The target was a viral head-tail joining protein, a type of protein that helps connect a phage's capsid to its tail. Its binding site combined one face of a helix with neighboring strands and a loop, mixing hydrophobic and charged side chains.

Target sequence: MSIFTDAQRKTTEKIQQYGGALRVVRTSPVDEVTGTGGVDTIVGSGKAIQTEYSTRAIDGDKIKVGDKRLLVEASVVLQEDDKVQFAGKIWTVKRIEELNLDGNTRIFAKVQVRA

Starting 89-residue minibinder: SNFLTKEEKEREELKKDLKKLLPKLEKLIKQRKETKSEEEKEKILNIFKAKFYYQVGPGDLESYNFFDENSDDMDAIYNFLKKKYKEVQ

Structure prediction before any mutation:
């Protein structure tokens, strides 16, 4: 077991211990001819810890007032524009930054979300 | 009885974790300074980064912001965690 796999495991343990439940909701593509699709389904679940952006980081453009950073366990796979259910709210995923130090091991993800 | 509150258990766990971690981080800082190979310096930094992200206690949001802003600065991270260790004594 590499040091990076060990970091993934320990980070997951902390997020599981201290985090809240997160569900990933994804909207299926819409077929413009038939009008089918556009359906929200839960495509994943796990745990995340909510953190706040510093006042210095909030620029009103890329990071807006009210944006949160979620620290998401590695088992959860997200895409930009996914919705997440977390802390009693529905958030849109704006940016995903994965911590991957060896090219093979996603230790966890830092995820910017907006309500 | 010898019941610890949730907060007291978390403080003691953080104290134990930092006690074990800080000497390891100090050693990595020294090793990086003594290493001439840029490839080996990068490996040492990545090992350092892998060790510190899970070391903060629950809800310590200020620490995560500091880490996010300073993640490649081994001395800054080490000094921050050392200060945190003193605070939980």
């Amino acid at each position: 077991m590499s040091i990076f796999t060990d970091a993934q495991r320990k980070t997951t343990e902390k997020i599981q211990q201290y985090g809240g439940a997160l569900r990933v909701v994804r909207t299926s593509p819409v077929d413009e001819v038939t009008g089918t699709g556009g359906v929200d389904t839960i495509v994943g679940s796990g745990k995340a810890i909510q953190t706040e952006y510093s006042t210095r980081a909030i620029d009103g453009d890329k990071i807006k007032v009210g944006d949160k950073r979620l620290l998401v366990e590695a088992s959860v796979v997200l895409q930009e524009d996914d919705k997440v259910q977390f802390a009693g709210k529905i958030w849109t995923v704006k940016r995903i930054e994965e911590l991957n130090l060896d090219g093979n091991t996603r230790i966890f993800a830092k995820v910017q979300v907006r309500a | 009885s010898n019941f610890l509150t949730k907060e007291e258990k978390e403080r003691e766990e953080l104290k134990k974790d930092l006690k074990k971690l800080l000497p390891k981080l100090e050693k990595l800082i020294k090793q990086r300074k003594e290493t001439k190979s840029e490839e080996e310096k990068e490996k040492i930094l990545n090992i350092f980064k892998a060790k510190f992200y899970y070391q903060v206690g629950p809800g310590d949001l200020e620490s995560y912001n500091f880490f996010d802003e300073n993640s490649d600065d081994m001395d800054a991270i080490y000094n921050f965690l050392k200060k945190k260790y003193k605070e939980v004594q």

All structures and outcomes here were computed by structure prediction, and none was measured in an assay. Each step mutated the parent, the best binder so far. In each contact described, the binder's residue comes first and the target's second.

The first step was D17Y/D68A/E69Y. Binder Asp17 had formed a salt bridge with target Lys14, Asp68 with Arg69 and Lys110, and Glu69 with Arg56. Against the parent, the variant ranked far lower for predicted binding. It had no reliable pose, plausibly because three acids facing basic residues vanished together.

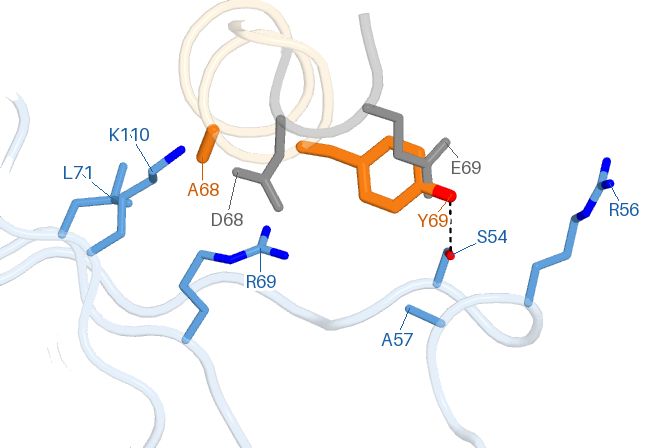
D68A and E69Y near target Arg56, Arg69 and Lys110, with old side chains gray, new ones orange and target residues blue. In every panel, a dashed line is a polar contact in that particular model; a bond that most other predictions lack is treated as absent in the text.

In E13D/L61E/E69K, binder Glu13 had engaged target Lys14 and Tyr18, Leu61 had touched Thr51, and Glu69 had bonded to Ser54 and Arg56. The outcome was a predicted loss of binding. Asp13 only grazed the target and Lys69 made no lasting contact. Glu61 gained a backbone hydrogen bond to Glu52, but the neighboring negative charges probably repelled.

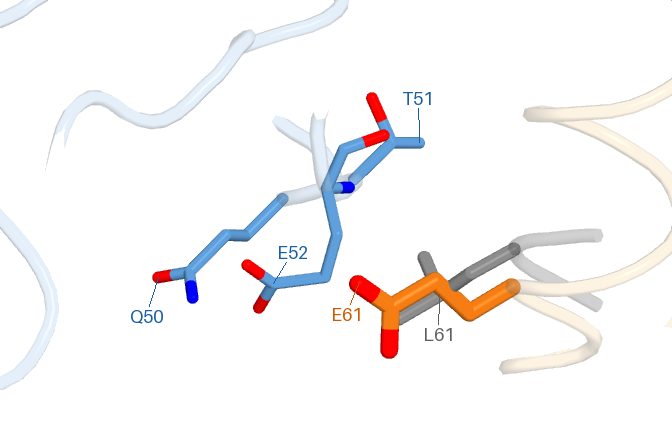
L61E beside target Thr51 and Glu52.

I47F/K49L/L61V changed binder residues resting on target Ile3, Leu101 and Thr51, respectively. It was a setback for modelled binding. All three kept their partners and Val61 added Glu52, so the contacts did not explain the result.

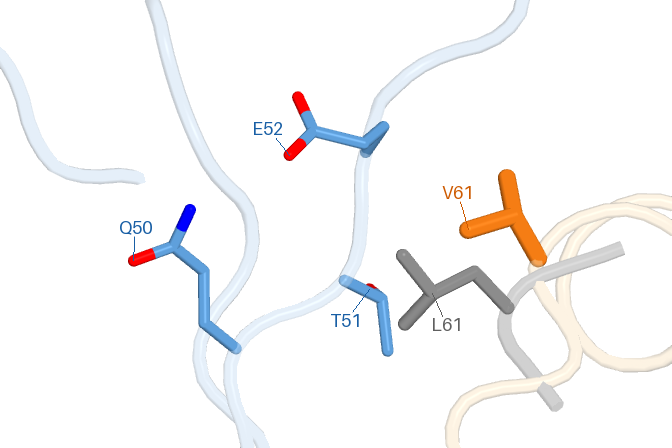
L61V near target Gln50, Thr51 and Glu52.

E10M/Y64L/E69A replaced binder Glu10 on target Tyr18, Tyr64 on Thr51 and Leu71, and Glu69 at Ser54 and Arg56. The mutations loosened predicted binding. Met10 kept Tyr18, but Leu64 held only Leu71 and Ala69 lost both partners. New backbone hydrogen bonds to target Lys14 apparently could not compensate.

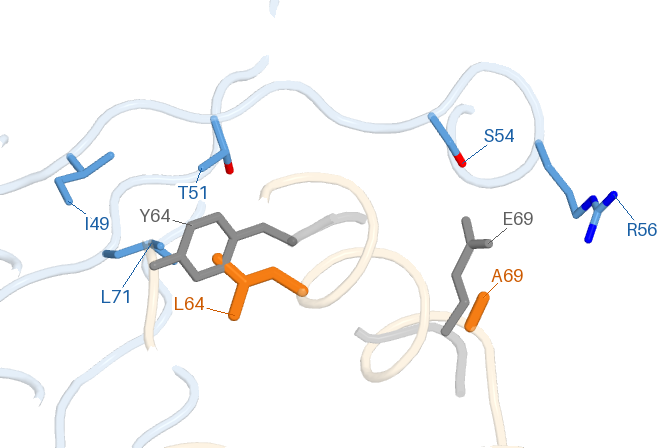
Y64L and E69A near target Thr51, Ser54, Arg56 and Leu71.

Next came E10F/N46L/D68Y. Binder Glu10 had touched target Tyr18, Asn46 had met Phe4 and hydrogen-bonded to the Leu101 backbone, and Asp68 had bridged Arg69 and Lys110. The computed interaction became far weaker. No dependable pose emerged, perhaps because leucine could not supply that hydrogen bond, nor tyrosine the charge.

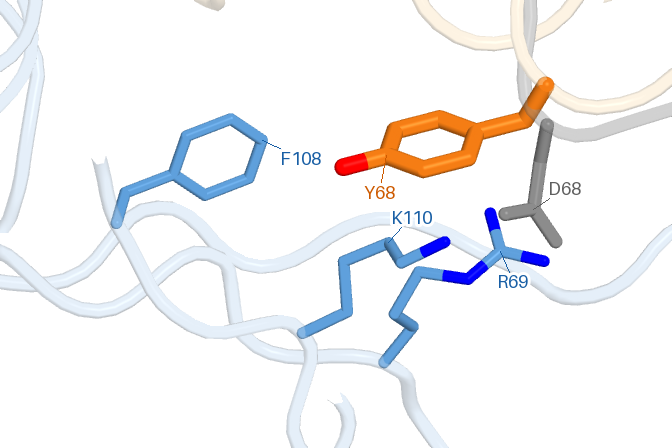
D68Y beside target Arg69 and Lys110.

Y53K/P58S/Y64F altered binder Tyr53 on target Leu99 and Phe108, Pro58 on Tyr18, and Tyr64 on Thr51 and Leu71. The variant ranked far below the parent for predicted binding. Its placement was uncertain, and a charged lysine facing hydrophobic residues was one possible cause.

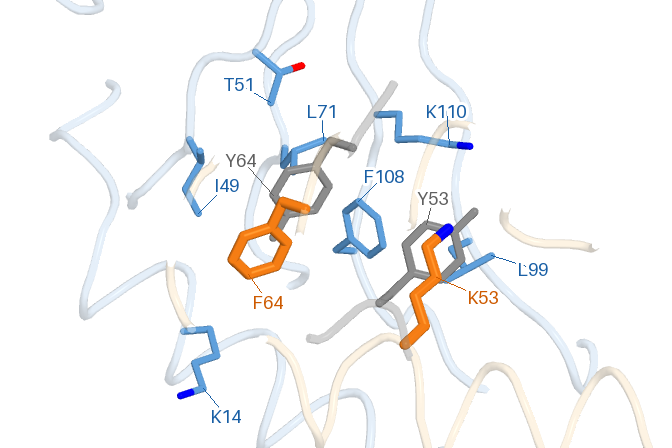
Y64F and Y53K near target Leu71, Leu99 and Phe108.

In D17E/P58F/L61H, binder Asp17 had paired with target Lys14, Pro58 had touched Tyr18, and Leu61 had touched Thr51. The result was a predicted gain in binding, making this the parent. Glu17 kept the salt bridge, while Phe58 had no settled contact. His61 kept Thr51 and hydrogen-bonded to the Glu52 backbone, as Glu61 had, but without a negative charge. That may have helped, though no mutation was tested alone.

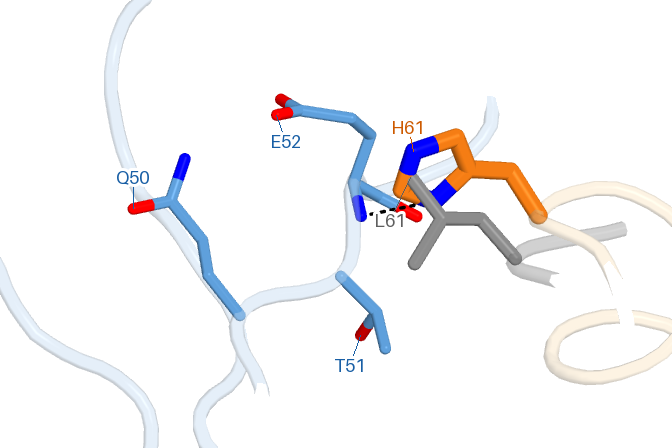
L61H beside target Thr51 and Glu52.

Y53F/H61L/S63I changed binder Tyr53 on target Leu99 and Phe108, His61 at Thr51 and Glu52, and Ser63, which had no regular partner. It improved modelled binding and became the parent. Phe53 kept both partners, while Leu61 and Ile63 had none. The pose shifted, and binder Phe58 now nestled among target Thr11, Ile15, Ile49, Leu71 and Phe108. Burying this ring probably outweighed the polar contacts lost by binder Glu13 and Asn65.

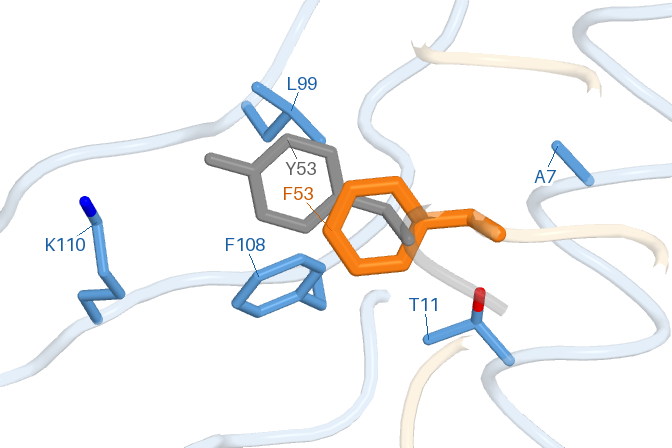
Y53F near target Leu99 and Phe108.

F53W/F58P/F80A replaced binder Phe53 on target Leu99 and Phe108, Phe58 in its hydrophobic pocket, and Phe80, which had no lasting target contact. Predicted binding loosened greatly. Trp53 kept its partners, but the pose moved and Pro58 lay on Tyr18. Vacating the pocket was a likely cost, and Ala80 may also have weakened the binder's own fold.

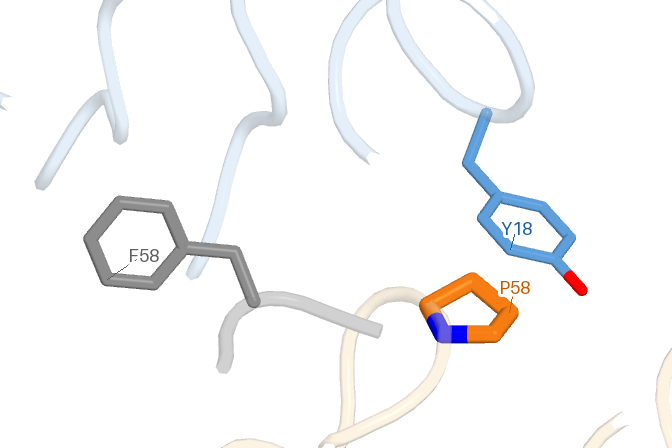
F58P near target Tyr18, with the old binder laid onto the new pose.

In E17Q/Y64F/D68S, binder Glu17 had paired with target Lys14, Tyr64 had covered Leu71 and Phe108, and Asp68 had bridged Arg69 and Lys110. The modelled interaction was much weaker. Phe64 touched Arg69, Leu71 and Lys110, while Gln17 and Ser68 merely brushed their lysines. Neutral polar groups seemed poor substitutes for the salt bridges.

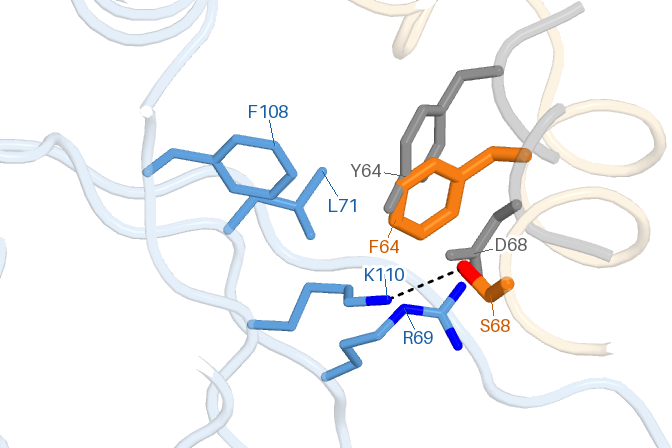
Y64F and D68S near target Arg69, Leu71, Phe108 and Lys110.

A50Y/Y54Q/D68K changed binder Ala50 against target Ile3 and Phe4, Tyr54 against Asp6 and Lys10, and Asp68 at Arg69 and Lys110. The variant ranked far lower for computed binding. It lacked a trustworthy pose. Tyr50 may have crowded the target helix, and Lys68 would have faced two like charges.

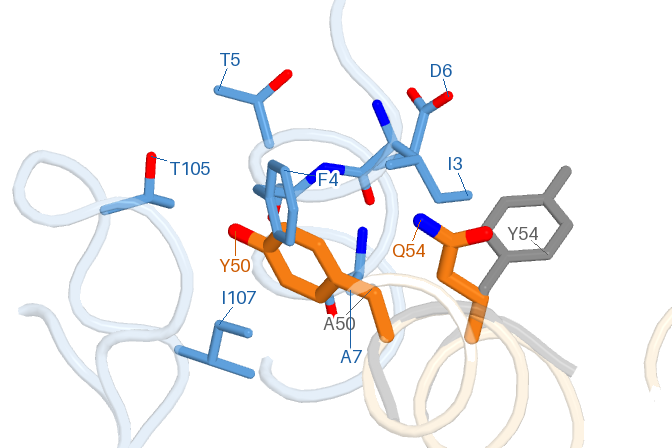
A50Y and Y54Q near target Ile3, Phe4 and Asp6, with the variant laid onto the parent's pose.

With A50L/F58N/D68Y, the binder residues replaced were Ala50 on target Ile3 and Phe4, Phe58 in the pocket, and the salt-bridging Asp68. The outcome was a large predicted loss of binding. No reliable complex was found. Polar asparagine presumably suited the pocket poorly, though either other mutation could have sufficed.

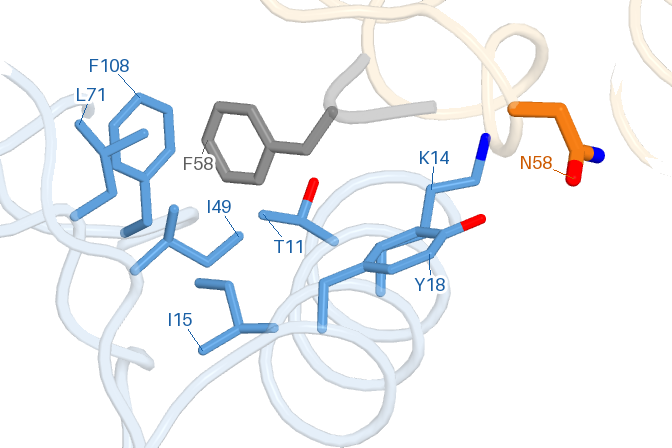
F58N near target Ile15, Ile49, Leu71 and Phe108, with the variant laid onto the parent's pose.

N46M/Q55W/F58W altered binder Asn46 at target Phe4 and Leu101, Gln55 grazing Lys14, and Phe58 in the pocket. It was a major setback for predicted binding. In a shifted pose, Met46 kept only Phe4, Trp55 had no steady partner, and Trp58 lay on Lys14 and Tyr18. Tryptophan may have been too large for the pocket.

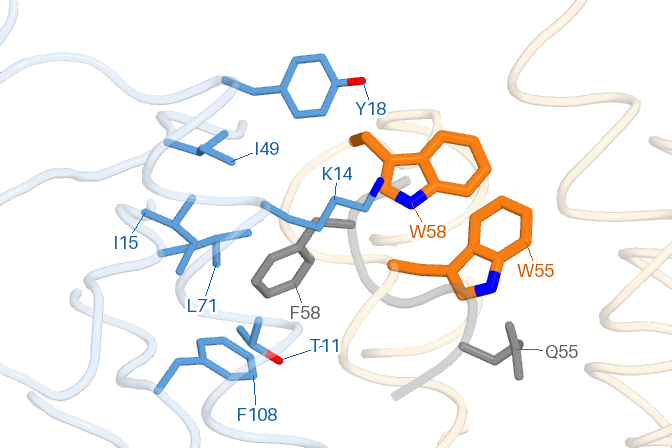
F58W and Q55W near target Lys14, Ile15 and Tyr18.

A50K/F58K/D68Y again replaced the binder's contacts with target Ile3 and Phe4, the pocket, and Arg69 and Lys110. Modelled binding loosened sharply. The pose was unresolved, as might follow from putting two lysines against hydrophobic surfaces while removing an acid.

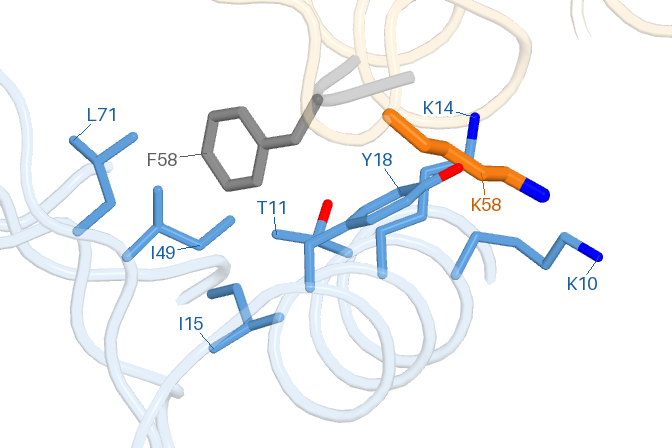
F58K near target Ile15, Ile49 and Leu71, with the variant laid onto the parent's pose.

In E17D/A50I/D68G, binder Glu17 had paired with target Lys14, Ala50 had met Ile3 and Phe4, and Asp68 had held Arg69 and Lys110. The predicted interaction was far weaker. There was no credible pose. Asp17 had formed its salt bridge in the starting design, so suspicion fell more on bulky Ile50 and on Gly68, which lacked charge and could destabilize its helix.

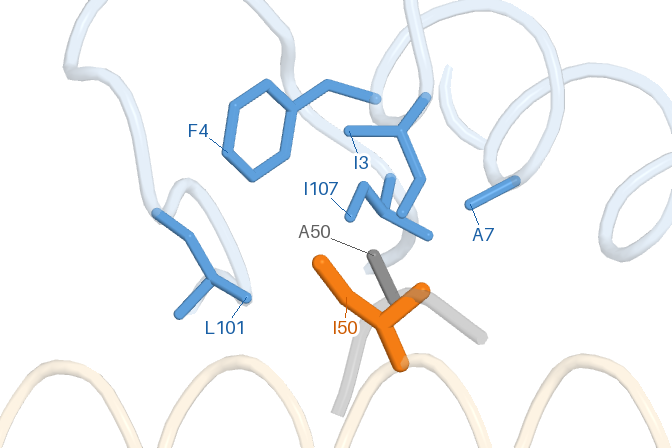
A50I beside target Ile3, Phe4 and Ala7.

E17R/F53Y/F58A changed binder Glu17 at target Lys14, Phe53 on Leu99 and Phe108, and Phe58 in the pocket. The variant ranked far beneath the parent for predicted binding. Tyr53 kept its partners, but Arg17 lost Lys14, plausibly through repulsion. Ala58 only skimmed the pocket and was probably too small to fill it.

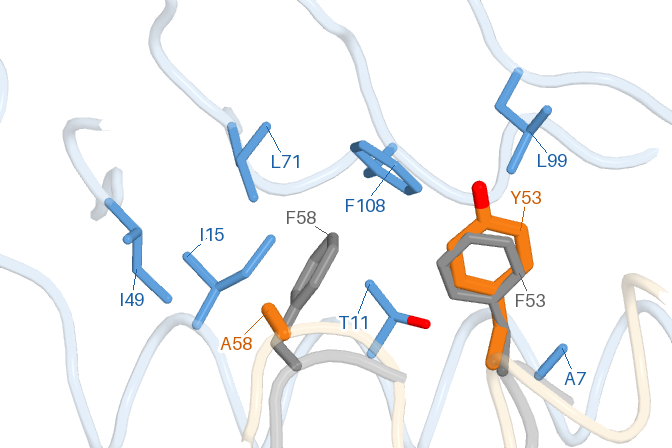
F58A and F53Y near target Ile15, Ile49, Leu71, Leu99 and Phe108.

K49Q/F53Y/F58V replaced binder Lys49 on target Leu101, Phe53 on Leu99 and Phe108, and Phe58 in the pocket. The outcome was no real change in predicted binding, and the parent was kept. Gln49 and Tyr53 retained their partners, and Val58 reached Ile15, Ile49, Leu71 and Phe108, suggesting that a medium hydrophobic side chain could serve. Binder Glu17 lost its salt bridge, so that contact may have been dispensable.

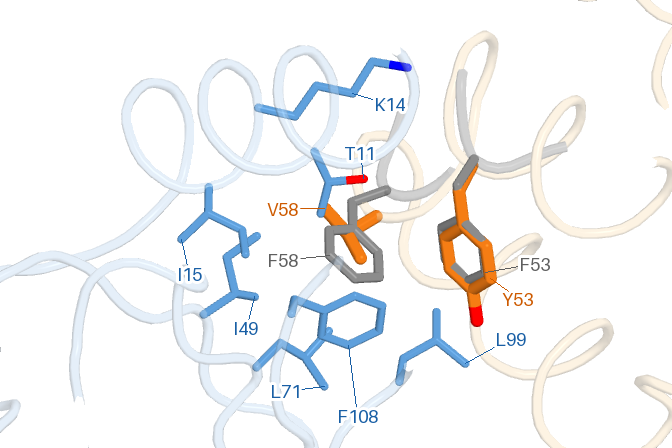
F58V and F53Y near target Ile15, Ile49, Leu71, Leu99 and Phe108.

The best design came from the eighth step and carried D17E/Y53F/P58F/S63I, with position 61 back to leucine. Its modelled interface was confident, and it ranked far above the start for predicted binding.

Final sequence: SNFLTKEEKEREELKKELKKLLPKLEKLIKQRKETKSEEEKEKILNIFKAKFFYQVGFGDLEIYNFFDENSDDMDAIYNFLKKKYKEVQ

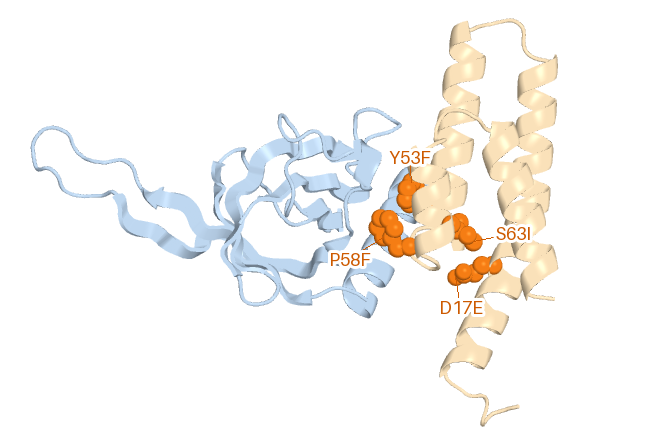
The final complex, with the target pale blue, the binder pale orange and side chains that differ from the start as orange spheres.

Because mutations always came in threes, the lessons were inferences. The predictions favored phenylalanine at binder position 58, or alternatively valine, in the pocket lined by target Ile15, Ile49, Leu71 and Phe108. Variants with tiny, polar, charged or oversized residues there fared poorly. They also favored phenylalanine or tyrosine at 53 over target Leu99 and Phe108, and retained binder Tyr54 along the target helix and Tyr64 on Leu71 and Phe108.

Around this core, the models preferred binder Asp68 facing target Arg69 and Lys110, a small Ala50 against Ile3 and Phe4, and Asn46 bonded to the Leu101 backbone. Every variant that replaced one of these ranked far lower. An acid at binder position 17 suited target Lys14, though less decisively. Overall, the predictions argued against bulk at 50, charge on the hydrophobic patches, and loss of the acid at 68.